Biochemist: The target is a BolA family transcriptional regulator from Coxiellaceae, possibly just one domain of it, with this sequence: MLSFQKNRVMQIRKRLTEVFHPEKLIVLDESSHHINHVNEKKGHFSISITAEVFKNKDLVDCHRMVYDALHDLIKTDIHALSIRVKAS

The starting design is a 90-residue minibinder: NLLAAAAAAGKNLSPEELEERLLIQARTAADVARQAIEENGKPPSRITLPLGKIKGRRVRVTFTADQLKRMAESEEALMAIPRESLKKLQ

The two are predicted to dock like this:
């Protein structure tokens, strides 16, 4: 039923785990937040990531690192990302 | 192919590539602003991000605090503000 969306979430999780080795990682498909079918957020994903690699980097650089890691995935079925980044 | 990709990394951006990269940078800036507002109560004073080379010039885009706040709060502003910047580059 939601297997295609779960595949995208798992792809994002796998890539971010491989690249950042995060202490905490939450990836959510935001499309299900509009149950009444108004203003659906198809292809919208939220990411909250905490990793040591973000220490001593400014927020802009951290966000760019995450976007760069997902570059090829973003060009397909991902319409938008909402990202929160924290250093461990 | 890999050779074409490596050569393109050093070449001038096409108008289509410039627009694509500008929209990516705008979304990055908007996400940074949202997180900064949540954590600090205000956006960064400005964000400057690279776009690449156009006609042999290195090109950057700068978003002011007012622009960042509007982009963080409104999808319409997020789409409109980068288009204004694009006109200045052309």
């Amino acid at each position: 039923m939601l297997s295609f969306q779960k595949n995208r979430v798992m792809q994002i999780r796998k890539r971010l785990t491989e690249v950042f080795h995060p202490e905490k990682l939450i990836v959510l498909d935001e499309s299900s937040h509009h149950i009444n079918h108004v203003n659906e957020k198809k292809g919208h994903f939220s990411i909250s990531i905490t990793a040591e690699v973000f220490k001593n980097k400014d927020l802009v650089d951290c966000h760019r690192m995450v976007y760069d890691a997902l570059h090829d995935l973003i060009k397909t079925d991902i319409h938008a990302l909402s990202i929160r980044v924290k250093a461990s | 192919n890999l050779l074409a990709a490596a050569a393109a990394a050093g070449k001038n951006l096409s108008p289509e590539e410039l627009e694509e990269r500008l929209l990516i940078q705008a979304r990055t800036a908007a996400d940074v602003a949202r997180q900064a507002i949540e954590e600090n109560g205000k956006p960064p004073s400005r964000i400057t991000l690279p776009l690449g080379k156009i006609k042999g010039r290195r090109v950057r885009v700068t978003f002011t605090a007012d622009q960042l706040k509007r982009m963080a709060e409104s999808e319409e502003a997020l789409m409109a503000i980068p288009r204004e910047s694009l006109k200045k580059l052309q």

Where do they meet?

Structural biologist: The structures and binding effects we discuss are all computed, and none is measured. The target offers a helical surface, including Leu59, Val60, His63, Arg64 and Tyr67, beside a strand carrying Ser82, Ile83, Arg84 and Val85. The binder's first helix lies against this site through Thr28, Asp31, Val32, Gln35 and Glu38. From a binder strand, Ile47 rests on target Val60, and Leu49 and Pro50 on Arg64.

Biochemist: Taking this as the working design, what do the binder edits Thr28→Gln and Asp31→Arg do?

Structural biologist: They are predicted to destabilize the complex greatly. In the working design, Thr28 lies against target Tyr67, while Asp31 hydrogen-bonds to that tyrosine and touches Ser82. The variant has no reliable placement, so any explanation is inference, but a long, positive arginine seems a poor substitute for a short acid.

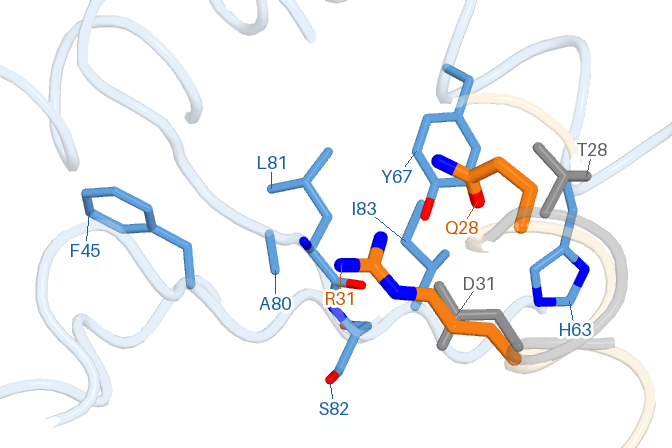
Asp31→Arg and Thr28→Gln, overlaid on the earlier pose near target His63, Tyr67 and Ser82, with old side chains gray, new ones orange and target residues blue. Dashes in these pictures mark polar contacts in a single prediction; the text counts only contacts that most of the models share.

Biochemist: What about Val32→Ile with Glu38→Lys?

Structural biologist: This pair is expected to reduce affinity sharply, and the binding pose becomes uncertain. Val32 nestles among target Leu59, Val60 and His63, where an extra carbon might crowd. Glu38 forms a salt bridge with target Arg84, which lysine would probably repel. Either edit could be responsible.

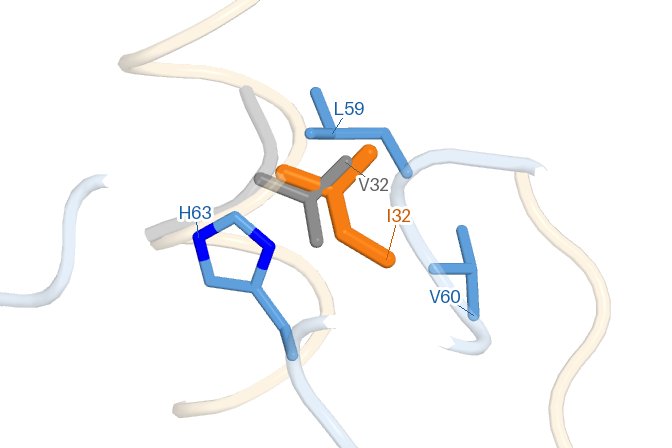
Val32→Ile, overlaid on the earlier pose beside target Leu59, Val60 and His63.

Biochemist: And Asp31→Val with Ala36→Glu?

Structural biologist: The variant is predicted to diminish binding severely, with no dependable pose. Valine cannot make Asp31's hydrogen bond to target Tyr67. Ala36 only grazes target Leu59, but glutamate would put a charge beside that hydrophobic side chain, which may add to the cost.

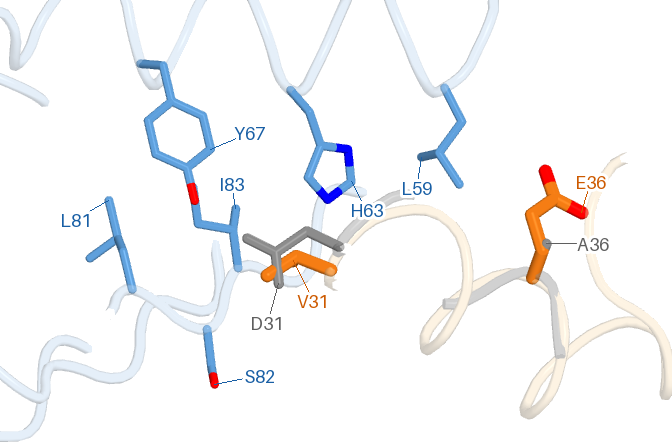
Asp31→Val and Ala36→Glu near target Leu59, His63 and Tyr67.

Biochemist: How do Gln35→Leu and Glu38→Ala fare?

Structural biologist: They are predicted to destabilize the complex badly, leaving its arrangement in doubt. Gln35 lies against target Leu59 and Arg84 and hydrogen-bonds to His63 and the Val85 backbone, linking the target's helix and strand. Leucine has similar bulk but no polar tip, and alanine at 38 cannot pair with Arg84.

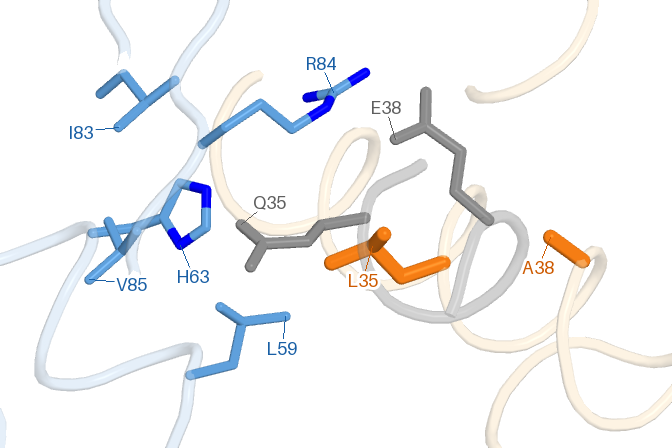
Gln35→Leu and Glu38→Ala near target His63, Arg84 and Val85.

Biochemist: What happens with Glu38→Lys and Glu39→Tyr?

Structural biologist: Together they are expected to reduce affinity greatly, and no convincing pose emerges. Glu38 pairs with target Arg84, and Glu39 brushes Lys86. Removing both acids and adding a positive charge plausibly works against this basic stretch of the target.

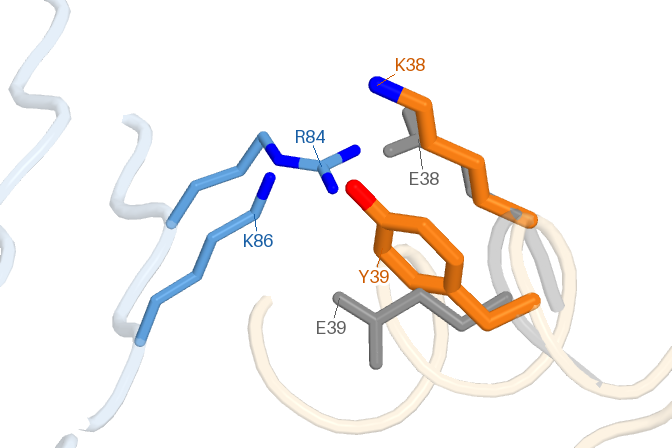
Glu39→Tyr and Glu38→Lys, overlaid on the earlier pose beside target Arg84 and Lys86.

Biochemist: And Arg27→Glu with Asp31→Val?

Structural biologist: These edits are predicted to diminish binding steeply, with the binder's position unresolved. Arg27 only skims target Tyr67, His79 and Ala80, whereas Asp31 has a definite hydrogen bond to lose. Valine at 31 has now fared poorly with different partners, which casts suspicion on it without isolating it.

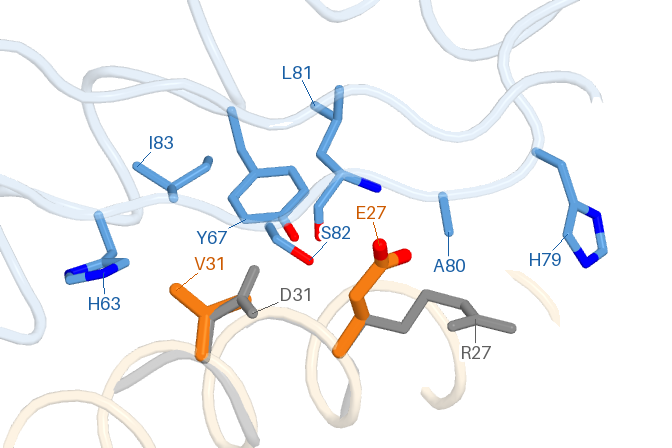
Asp31→Val and Arg27→Glu, overlaid on the earlier pose near target Tyr67, His79 and Ala80.

Biochemist: What do Gln35→Tyr and Glu39→Gln give?

Structural biologist: The variant is predicted to destabilize the complex heavily and has no trustworthy pose. Tyrosine can hydrogen-bond, but its rigid ring probably cannot meet target His63 and the Val85 backbone as glutamine does. The edit at 39 also removes a negative charge near target Lys86.

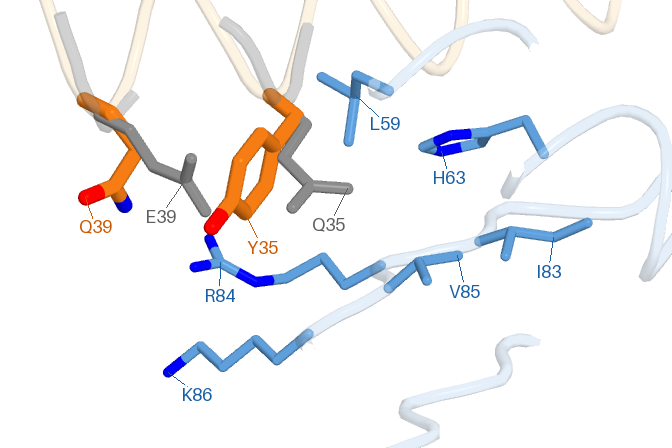
Gln35→Tyr and Glu39→Gln, overlaid on the earlier pose near target His63, Val85 and Lys86.

Biochemist: How about Ala4→Pro and Ala5→Leu, in the binder's N-terminal loop?

Structural biologist: They are predicted to boost binding greatly, and this becomes the working design. Neither alanine has a lasting contact with the target. Afterwards, Pro4 just grazes target Asp68 and Leu5 still has no consistent partner, so the contacts don't explain the gain. Proline restricts the backbone and might help order the loop, but neither edit can be credited alone.

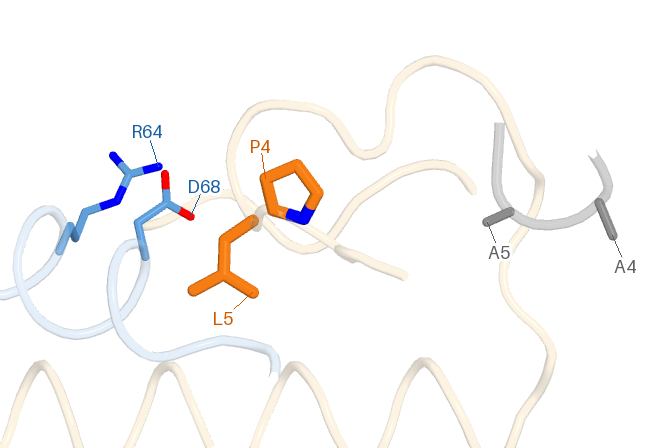
Ala4→Pro and Ala5→Leu near target Arg64 and Asp68, with the old binder overlaid on the new pose.

Biochemist: With those carried forward, what do Arg34→Pro and Gln35→Ser do?

Structural biologist: They are expected to reduce affinity drastically, leaving no credible pose. Arg34 makes only glancing contact with target Arg84, but proline tends to disrupt a helix. Serine is probably too short to reproduce Gln35's bonds to target His63 and Val85.

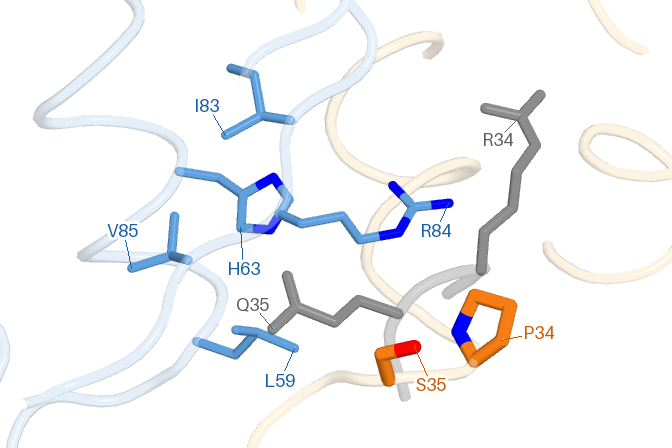
Gln35→Ser and Arg34→Pro, overlaid on the earlier pose near target His63, Arg84 and Val85.

Biochemist: And Thr28→Tyr with Gln35→Phe?

Structural biologist: This combination is predicted to diminish binding greatly, and the binder cannot be placed with confidence. A large ring may not fit where Thr28 meets target Tyr67. Phenylalanine's side chain, meanwhile, cannot supply Gln35's hydrogen bonds to target His63 and Val85.

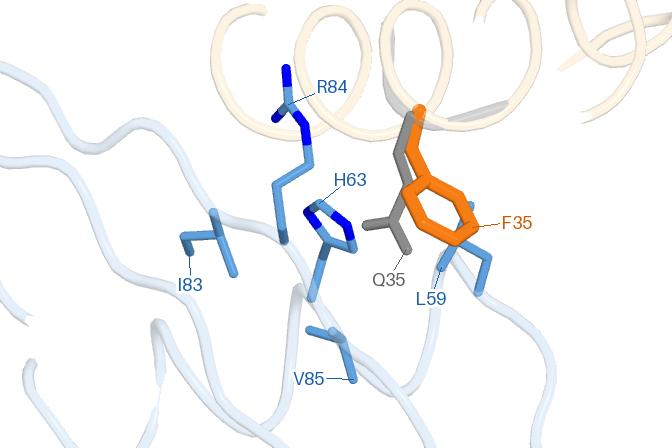
Gln35→Phe, overlaid on the earlier pose near target Leu59, His63 and Val85.

Biochemist: What about Val32→Gln with Gln35→Ser?

Structural biologist: The pair is predicted to destabilize the complex severely, with the pose again uncertain. Glutamine at 32 would bring a polar amide to valine's largely hydrophobic seat on target Leu59, Val60 and His63. Serine likely gives up Gln35's link between target helix and strand as well.

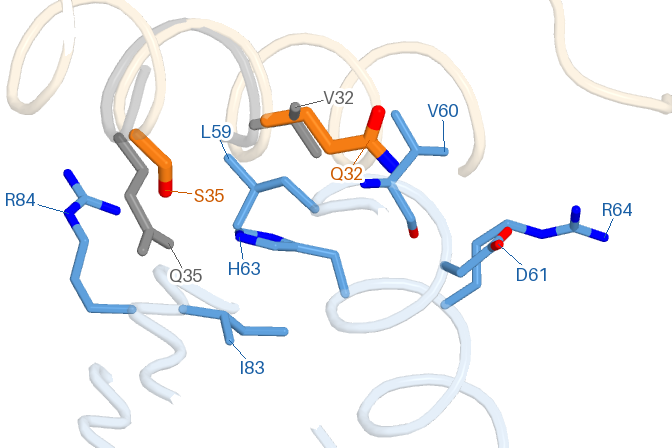
Gln35→Ser and Val32→Gln, overlaid on the earlier pose near target Leu59, Val60 and His63.

Biochemist: How do Leu2→Pro and Thr28→Leu compare?

Structural biologist: They are expected to enhance affinity, and both join the working design. Leu2 only brushes target Lys75, whereas Pro2 settles against it. Thr28 rests on target Tyr67 alone, while Leu28 also reaches His63 and Arg64. A longer hydrophobic side chain plausibly suits those rings and the arginine's carbon stem. The binder's Leu5 also gains a backbone hydrogen bond to target Asp68. Either edit, or both, may supply the benefit.

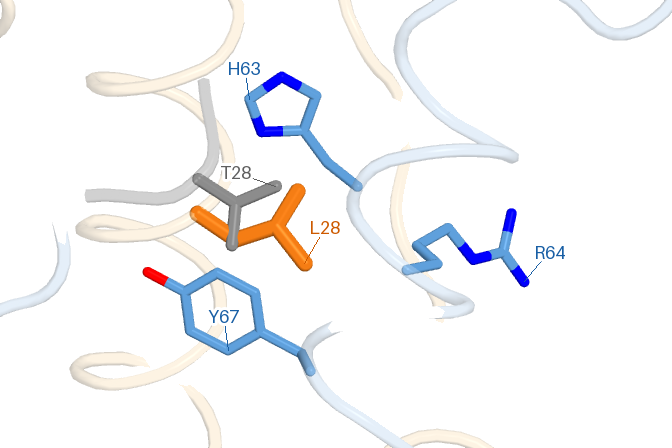
Thr28→Leu beside target His63, Arg64 and Tyr67.

Biochemist: On that design, what do Asp31→Arg and Glu38→Leu do?

Structural biologist: They are predicted to diminish binding sharply, and no reliable pose remains. In the working design, Asp31 now touches target His63 and Ser82, hydrogen-bonds to the Ile83 backbone and shares Arg84 with Glu38 as a salt-bridge partner. The variant removes both acids and probably sets one arginine against another.

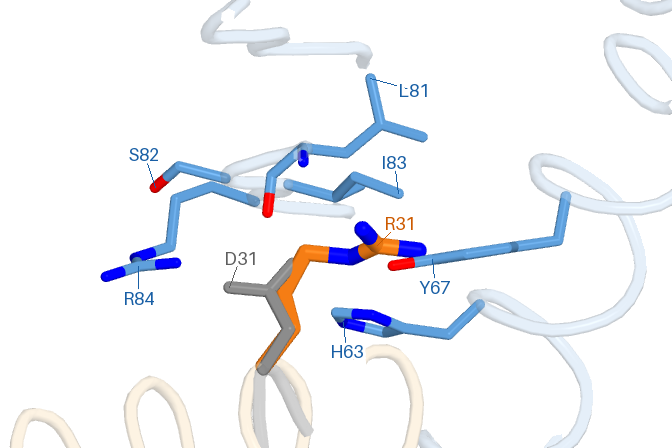
Asp31→Arg, overlaid on the earlier pose near target Ser82, Ile83 and Arg84.

Biochemist: And Ala36→Phe with Glu38→Leu?

Structural biologist: This variant is expected to leave affinity about the same, so the working design stands. Phe36 lies against target Leu59, which alanine scarcely reaches, while Leu38 loses the Arg84 salt bridge and finds no regular partner. Elsewhere, binder Glu20 pairs with target Lys75, Arg27 gains a backbone hydrogen bond with Tyr67, and Asp31 trades its packing against Ser82 for Tyr67. These gains may offset the losses. Since Leu38 is tolerated here, arginine at 31 looks the likelier problem in the previous variant.

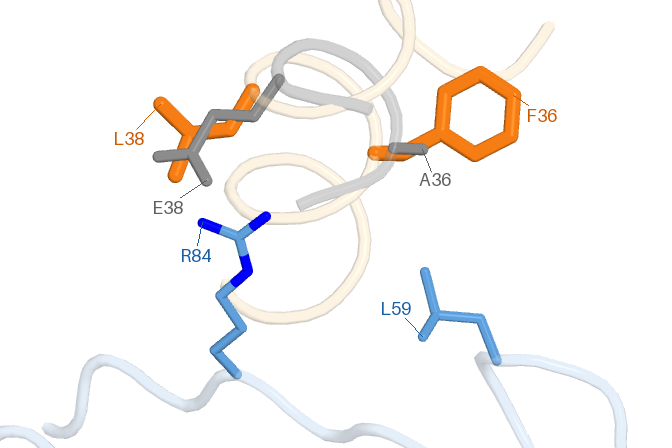
Glu38→Leu and Ala36→Phe near target Leu59 and Arg84.

Biochemist: What about Pro2→Asn with Leu28→Ile?

Structural biologist: They are predicted to leave binding essentially unchanged, and neither is kept. Asn2 loses proline's contact with target Lys75. Ile28 holds target Arg64 and Tyr67 but not His63, and Leu5's backbone bond to Asp68 disappears. Apparently none of those lost contacts is essential.

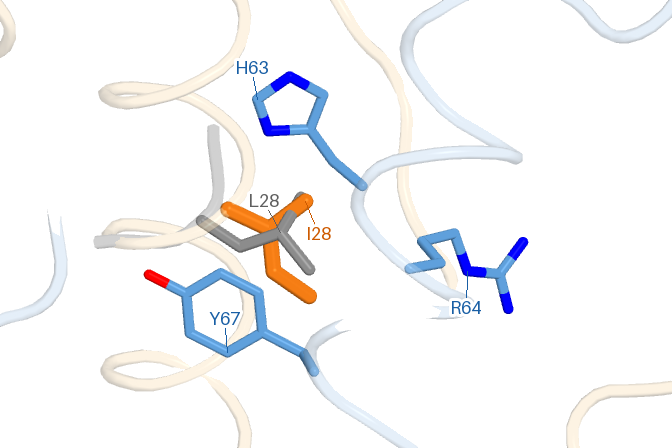
Leu28→Ile beside target His63, Arg64 and Tyr67.

Biochemist: And Ala6→Gln with Leu28→Ile?

Structural biologist: The complex is predicted to be about as stable as before, so the working design stays. Ala6 makes a backbone hydrogen bond with target Asp68 that Gln6 lacks. Leu5's bond to Asp68 goes too, as does Pro4's packing against His71. Ile28 again keeps only Arg64 and Tyr67. This suggests that individual loop contacts matter little and that either leucine or isoleucine serves at 28.

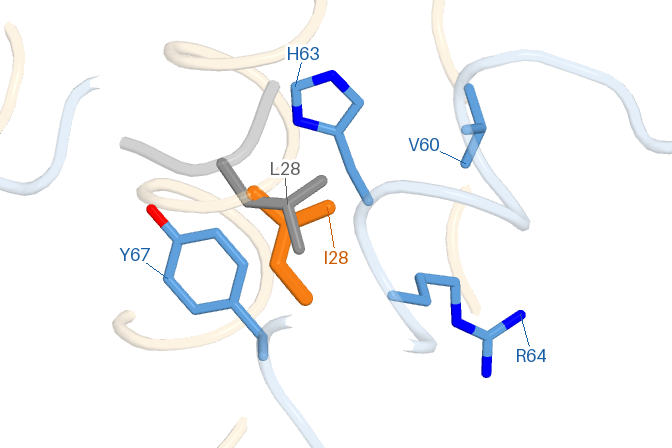
Leu28→Ile near target Val60, His63, Arg64 and Tyr67.

Biochemist: Which design comes out best overall?

Structural biologist: The one carrying Leu2→Pro, Ala4→Pro, Ala5→Leu and Thr28→Leu. It is expected to enhance affinity greatly over the start, and its interface is modelled with confidence. Its sequence is: NPLPLAAAAGKNLSPEELEERLLIQARLAADVARQAIEENGKPPSRITLPLGKIKGRRVRVTFTADQLKRMAESEEALMAIPRESLKKLQ

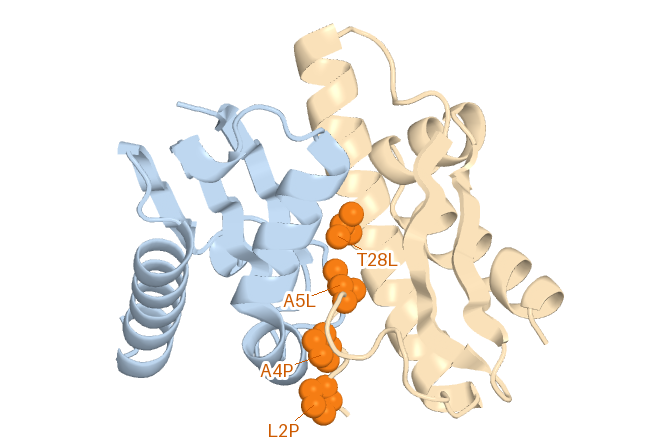
The whole final complex, with the target pale blue, the binder pale orange and the side chains that differ from the start as orange spheres.

Biochemist: So what does this target want from a binder?

Structural biologist: The predictions favor a helix with hydrophobic side chains facing the target's helix and polar ones facing its strand. On the hydrophobic side, that means leucine or isoleucine at 28 against target Arg64 and Tyr67, and a compact valine at 32 among Leu59, Val60 and His63. Binder Ile24 on Tyr67 and Ile47 on Val60 flank them.

On the polar side, they favor Gln35, bonding to target His63 and the Val85 backbone, and Asp31, engaging the Ile83 backbone and Arg84. Glu38 and Glu39 complement target Arg84 and Lys86, although Glu38 can give way to leucine alongside Phe36. In the N-terminal loop they favor Pro4 with Leu5, which in the final design lie against target His71 and Tyr67, though the reason for their predicted benefit remains unclear.

They disfavor replacing Asp31, Val32 or Gln35, putting positive charge near target Arg84, and placing proline within the binding helix. Every variant combines edits, so these warnings are inferences, best supported at 31 and 35, where several different replacements all accompany large predicted losses in binding.